The target is the DUF6894 domain-containing protein from Microvirga brassicacearum.

Target sequence: MRCYFNLVNGTEEIIDYDGIEVSGIEQARTQALKAIAELRQEDSDLAGEWKNWRLDVADSDGQVLFTISLAIDLH

Starting binder: SKERAKELAERAKKALEKYFERYLPEPEDEELYKKIVKAIDELAEKGKEKALQTALELIAAMAVRAKIHEVSGVDPSKLARKNAEDLLKWLKRQ

All structures and outcomes here are model predictions, untested by experiment.

## Trial 1

Is the L56K/L58F binder stronger or weaker than the reference (the best design so far, initially the starting one)?

Weaker, by prediction. In binder helix 3, K56 adds a salt bridge to target E49, but F58 keeps only target I14, losing E12 and W53. The lost packing may outweigh the new charge pair.

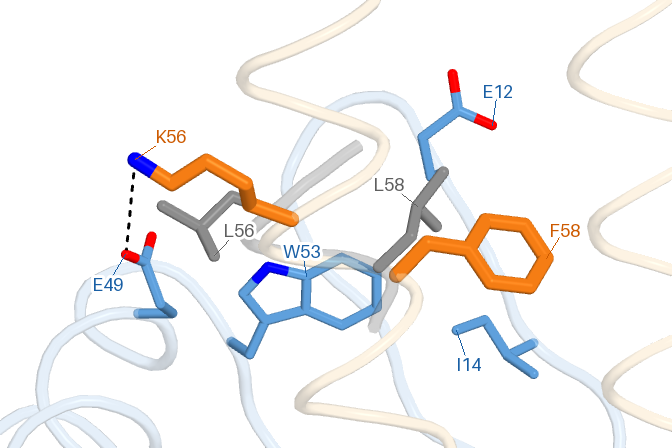
L56K/L58F near target E12, I14, E49 and W53, with old side chains gray, new ones orange and target residues blue. The close-ups each come from a single predicted structure, whose polar contacts are dashed; only those that persist from model to model count as bonds in the text.

## Trial 2

How does T54H/E57N fare against the reference?

About equally in the model. In helix 3, H54 only grazes target E12, while N57 moves its hydrogen bond from target W53 to E12 and still lies against W53. These changes may cancel.

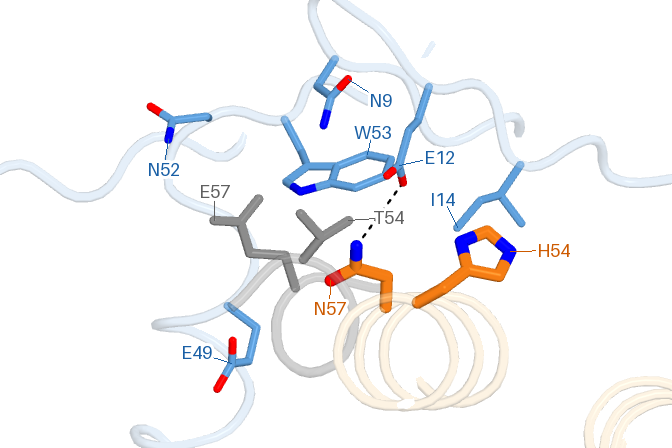
T54H/E57N near target E12 and W53.

## Trial 3

What happens to binding with L56M/V74F?

It is predicted to weaken. M56 meets target E49 as leucine did, and F74, in a binder loop, firms up a faint contact with target I20. The contacts do not explain the decline.

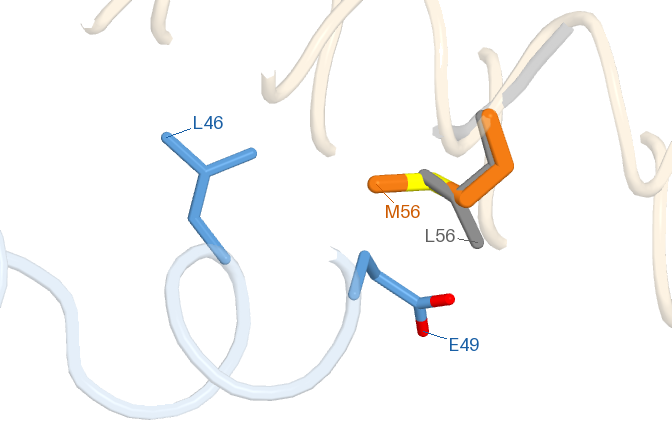
L56M near target L46 and E49.

## Trial 4

What outcome would you anticipate from R22L/A60L?

A large predicted decline. Binder helix 1 loses salt bridges from R22 to target E42 and from K18 to target D43. In helix 3, L60 adds target E49 to its L46 and W50 contacts but loses the backbone hydrogen bond to W50. Lost charge pairing and crowding are both plausible causes.

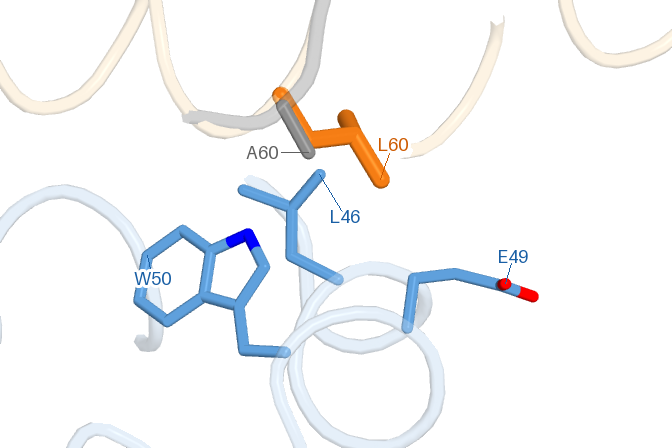
A60L near target L46, E49 and W50.

## Trial 5

Does A15D/L58M sacrifice binding strength?

No, predicted strength is preserved. D15 in helix 1 rests against target L46 but approaches the like-charged D43. M58 keeps target W53 while releasing E12 and I14, so that wider contact seems dispensable here.

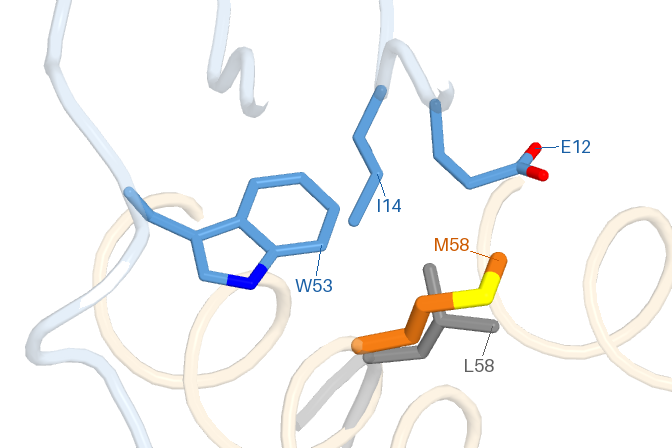
L58M near target E12, I14 and W53.

## Trial 6

Is R11H/I68W a stronger binder or a weaker one?

Far weaker, the model says. H11 in helix 1 loses the salt bridge to target E49. Binder I68, in helix 3, nestled among target F5, A32, A35 and L55; tryptophan reaches I20 and Q31 but loses L55, perhaps being too bulky to sit as deeply.

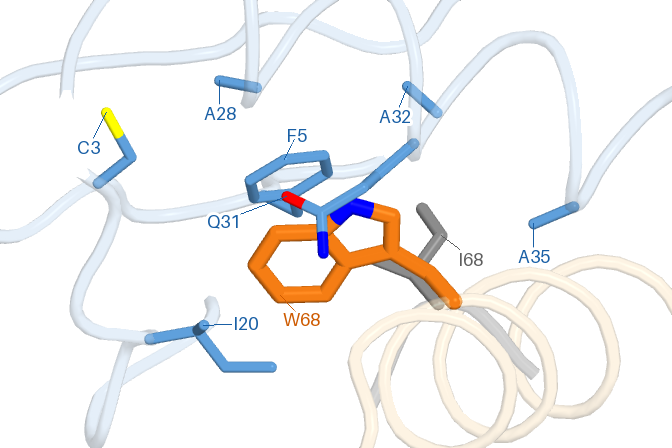
I68W near target F5, I20, Q31, A32 and A35.

## Trial 7

How does E57D/V71N compare with the reference?

It fares far worse in prediction. D57 loses the hydrogen bond to target W53 and sits near the negative E49. At the far end of helix 3, N71 trades packing against target Q31, K34 and A35 for a hydrogen bond to E38, probably a poor exchange.

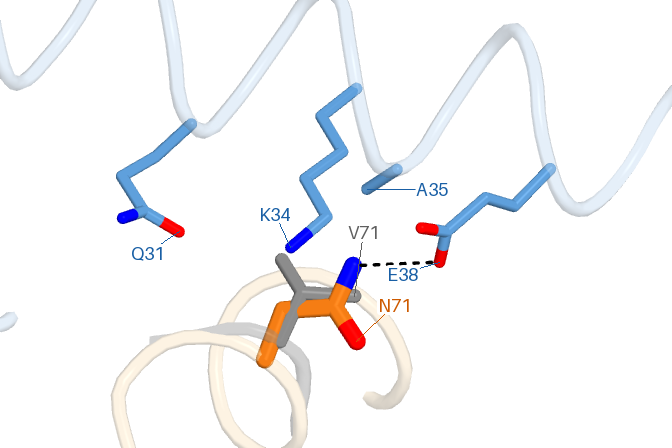
V71N near target Q31, K34, A35 and E38.

## Trial 8

What does E57Q/A63M do to binding?

Predicted binding is roughly unchanged. Q57 stays against target W53 without the hydrogen bond, suggesting that bond is optional. M63 in helix 3 reaches target L39 and L46, which alanine only brushed, without net gain.

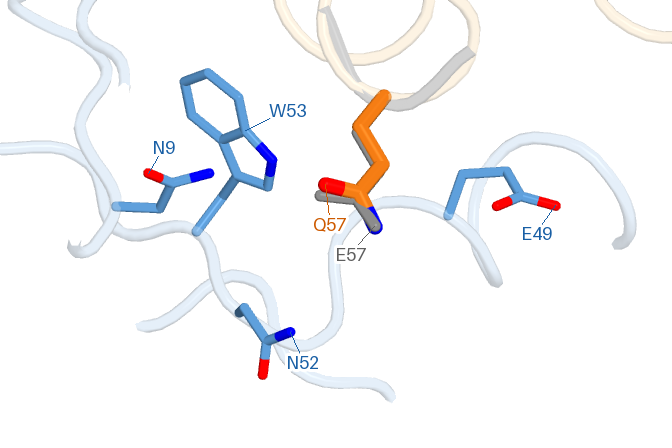
E57Q near target E49 and W53.

## Trial 9

What would you expect from R22N/I68Q?

A steep computed decline. N22 loses the salt bridge to target E42. Q68 touches target F5, I20 and A35 but leaves A32 and L55, placing a polar amide in a hydrophobic site. Either change could be responsible.

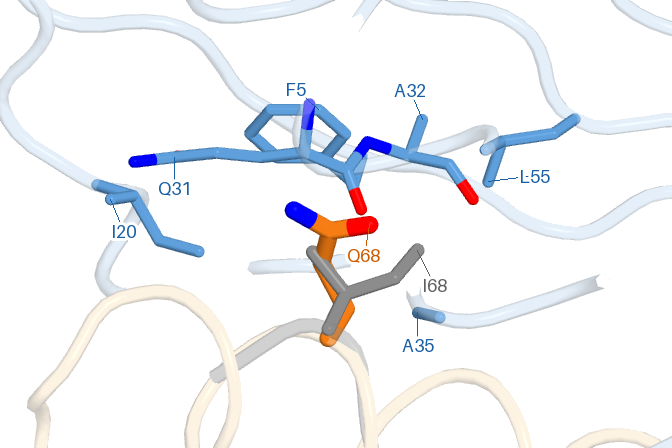
I68Q near target F5, I20, A32, A35 and L55.

## Trial 10

Does R65K/V71R cost binding strength?

No, it holds in the model. K65 in helix 3 reproduces arginine's contacts with target L7, I14 and D16 and the I15 backbone. R71 keeps packing against target K34 and A35, and its salt bridge to E38 and hydrogen bond to Q31 may offset repulsion from K34.

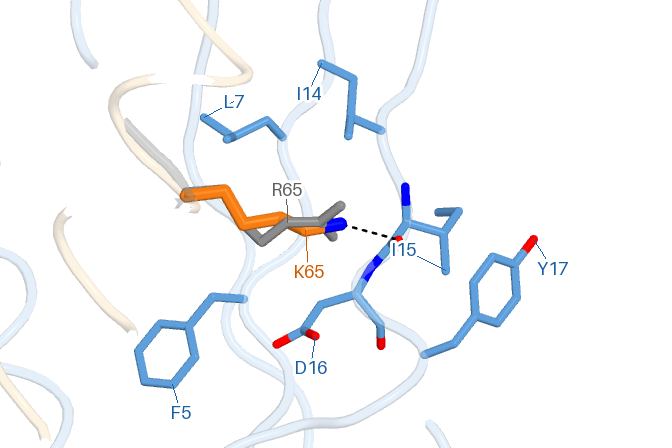
R65K near target L7, I14, I15 and D16.

## Trial 11

Does E57R/L58T make a stronger binder or a weaker one?

A weaker one is predicted. R57 swaps its hydrogen bond to target W53 for a salt bridge to E12. The small, polar T58 loses E12 and W53 and scarcely reaches I14. As in trial 1, a new charge pair apparently fails to repay lost packing.

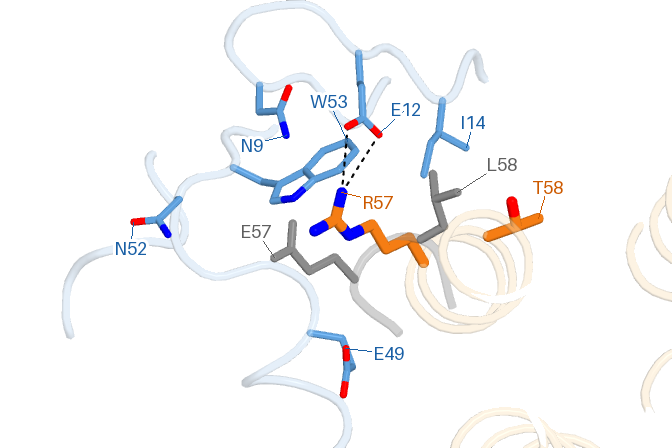
E57R/L58T near target E12, I14 and W53.

## Trial 12

How does A61L/S72N fare?

About equally, by prediction. In helix 3, L61 keeps alanine's partners, target L7 and W53, and N72 adds target Q31 to I20. Binder L58 loses target E12 and I14, possibly cancelling any gain.

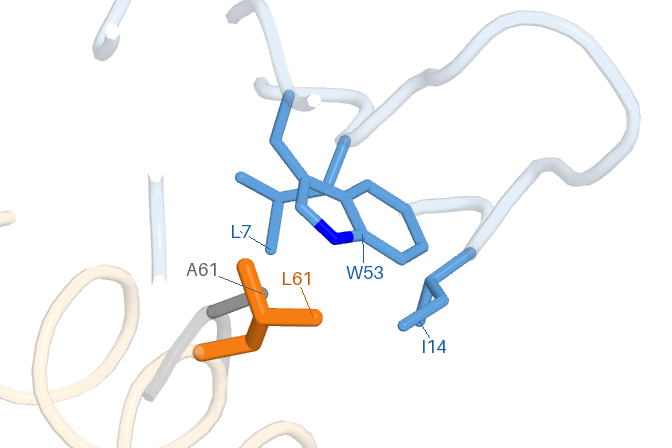
A61L near target L7, I14 and W53.

## Trial 13

What happens with E57M/V64E?

Modelled binding weakens. M57 loses its hydrogen bond but spreads over target E49, W50 and W53. Binder V64, midway along helix 3, sat against target L7, L39 and W50; glutamate makes only faint contacts there, and a charge among hydrophobic residues is the likelier problem.

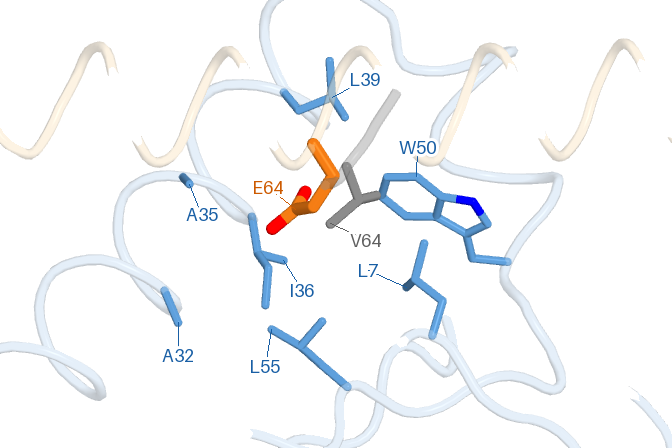
V64E near target L7, L39 and W50.

## Trial 14

What outcome would you anticipate from L58M/K82I?

A predicted improvement, making this the new reference. M58 keeps target I14 and W53 but drops E12. In helix 4, I82 replaces lysine against target Y17, which gains a contact from binder L79 and a hydrogen bond from binder D86. Since L58M appeared in the neutral trial 5, closer engagement of Y17 may be the benefit, though neither mutation is tested alone.

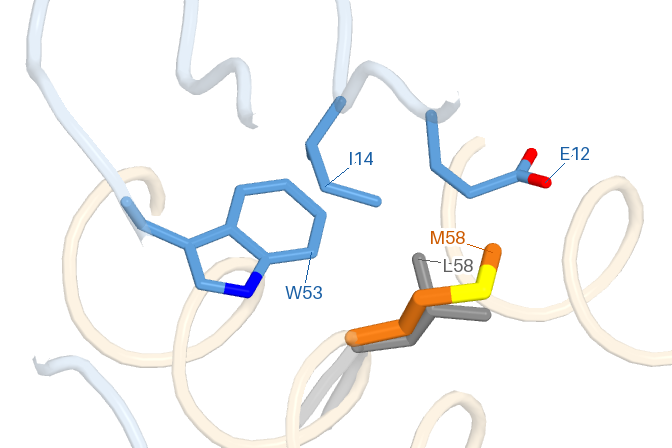
L58M near target E12, I14 and W53.

## Trial 15

Does L56P/D86E sacrifice binding strength?

Yes, according to the model. P56 still touches target E49, but proline tends to disturb helices. The longer E86 loses the hydrogen bond to target Y17, and binder L79 leaves that ring too.

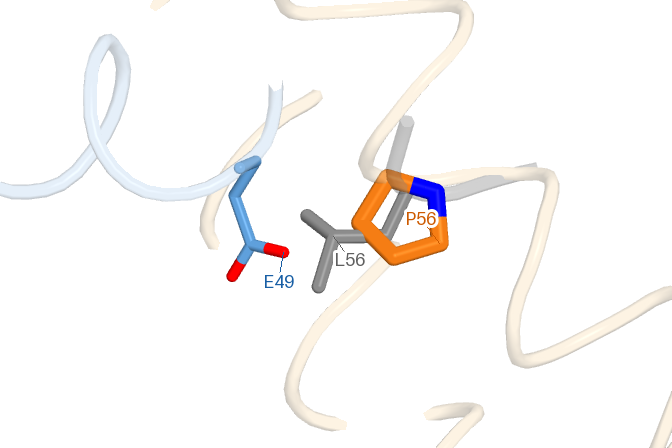
L56P near target E49.

## Trial 16

Is A63V/K67L stronger or weaker than the reference?

Far weaker in prediction. V63 improves on alanine's faint contact with target L39 and L46. Nearby in helix 3, L67 keeps target A35 and L39 but forfeits lysine's salt bridges to E38 and E42, probably leaving those acids poorly partnered.

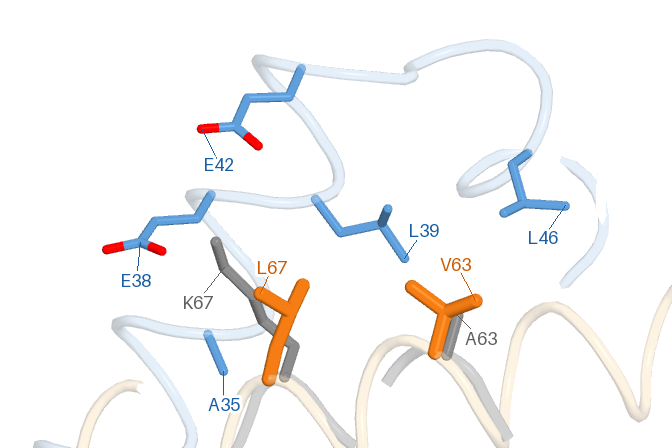
A63V/K67L near target A35, E38, L39, E42 and L46.

## Trial 17

How does R11K/A61P fare?

Far worse, as modelled. Although still positive, K11 does not hold the salt bridge to target E49. P61 keeps target L7 and W53 but may distort helix 3, where binder E57 loses its hydrogen bond to W53 and V64 loses L7.

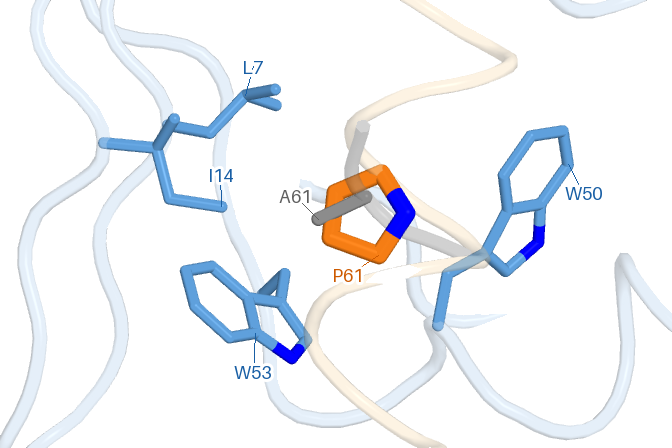
A61P near target L7 and W53.

## Trial 18

What happens to binding with A61L/R65A?

It is predicted to improve, and this becomes the reference. L61 adds target W50 to L7 and W53, while A65 gives up target I14 and D16 and hardly meets L7. A61L brought no net gain in trial 12, so the smaller neighbour may let leucine settle better, though the background also differs.

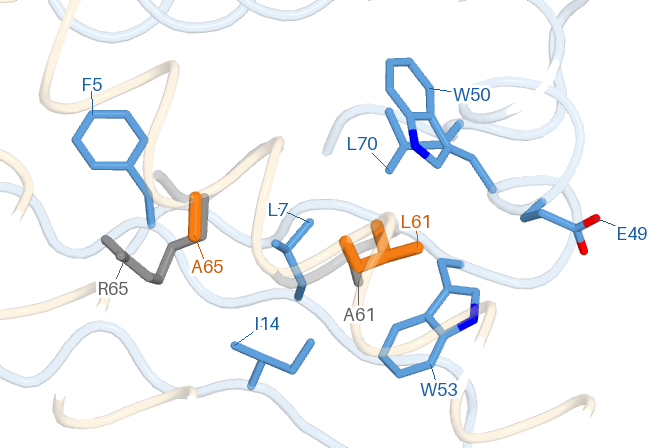
A61L/R65A near target L7, I14, W50 and W53.

## Trial 19

What would you expect from K67H/I82E?

A computed improvement, which is carried forward. H67 loses lysine's salt bridges but keeps target A35 and L39 and hydrogen-bonds to E38, a polar link that leucine could not offer. E82 stays against target Y17 despite the like-charged D18 nearby, and binder L79 gains a backbone hydrogen bond to D18. Neither mutation can be credited alone.

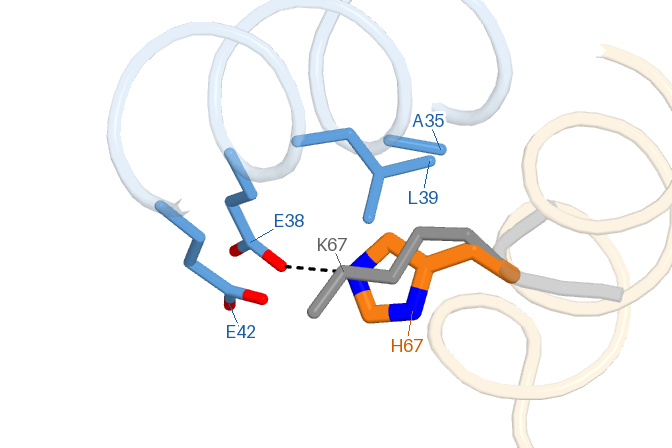
K67H near target A35, E38, L39 and E42.

## The resulting design

The best design, from trial 19, carries L58M/A61L/R65A/K67H/K82E and is predicted to bind far better than the start.

Final binder: SKERAKELAERAKKALEKYFERYLPEPEDEELYKKIVKAIDELAEKGKEKALQTALEMIALMAVAAHIHEVSGVDPSKLARENAEDLLKWLKRQ

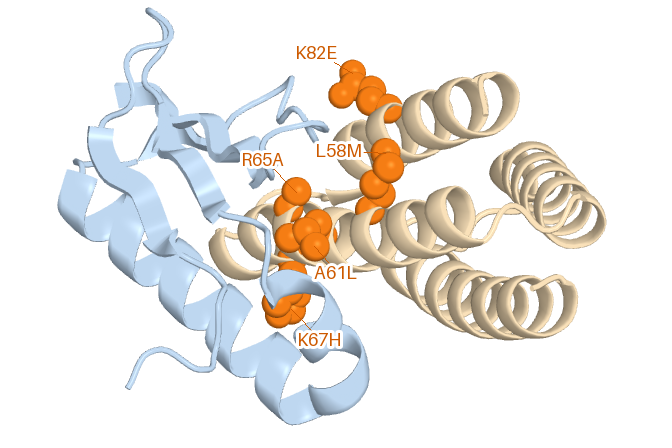
The final complex, target pale blue and binder pale orange, with side chains that differ from the start as orange spheres.

## What this target wants

Mutations came in pairs, so these preferences are inferences. The predictions favor a hydrophobic face on binder helix 3: methionine or leucine at 58 against target W53, L61 alongside a small A65 reaching target L7, W50 and W53, V64 against target L39 and W50, and I68 among target F5, A32, A35 and L55. Binder position 71 seems to need packing against target K34 and A35, and 67 a side chain that both packs and makes a polar link to target E38.

Around this core, the predictions favor keeping binder R11, K18 and R22 paired with target E49, D43 and E42, and binder D86 hydrogen-bonded to target Y17, where position 82 accepts quite different side chains.

They disfavor proline in helix 3, charge at 64, tryptophan or glutamine at 68, plain leucine at 67, and trading snug packing for a lone polar contact.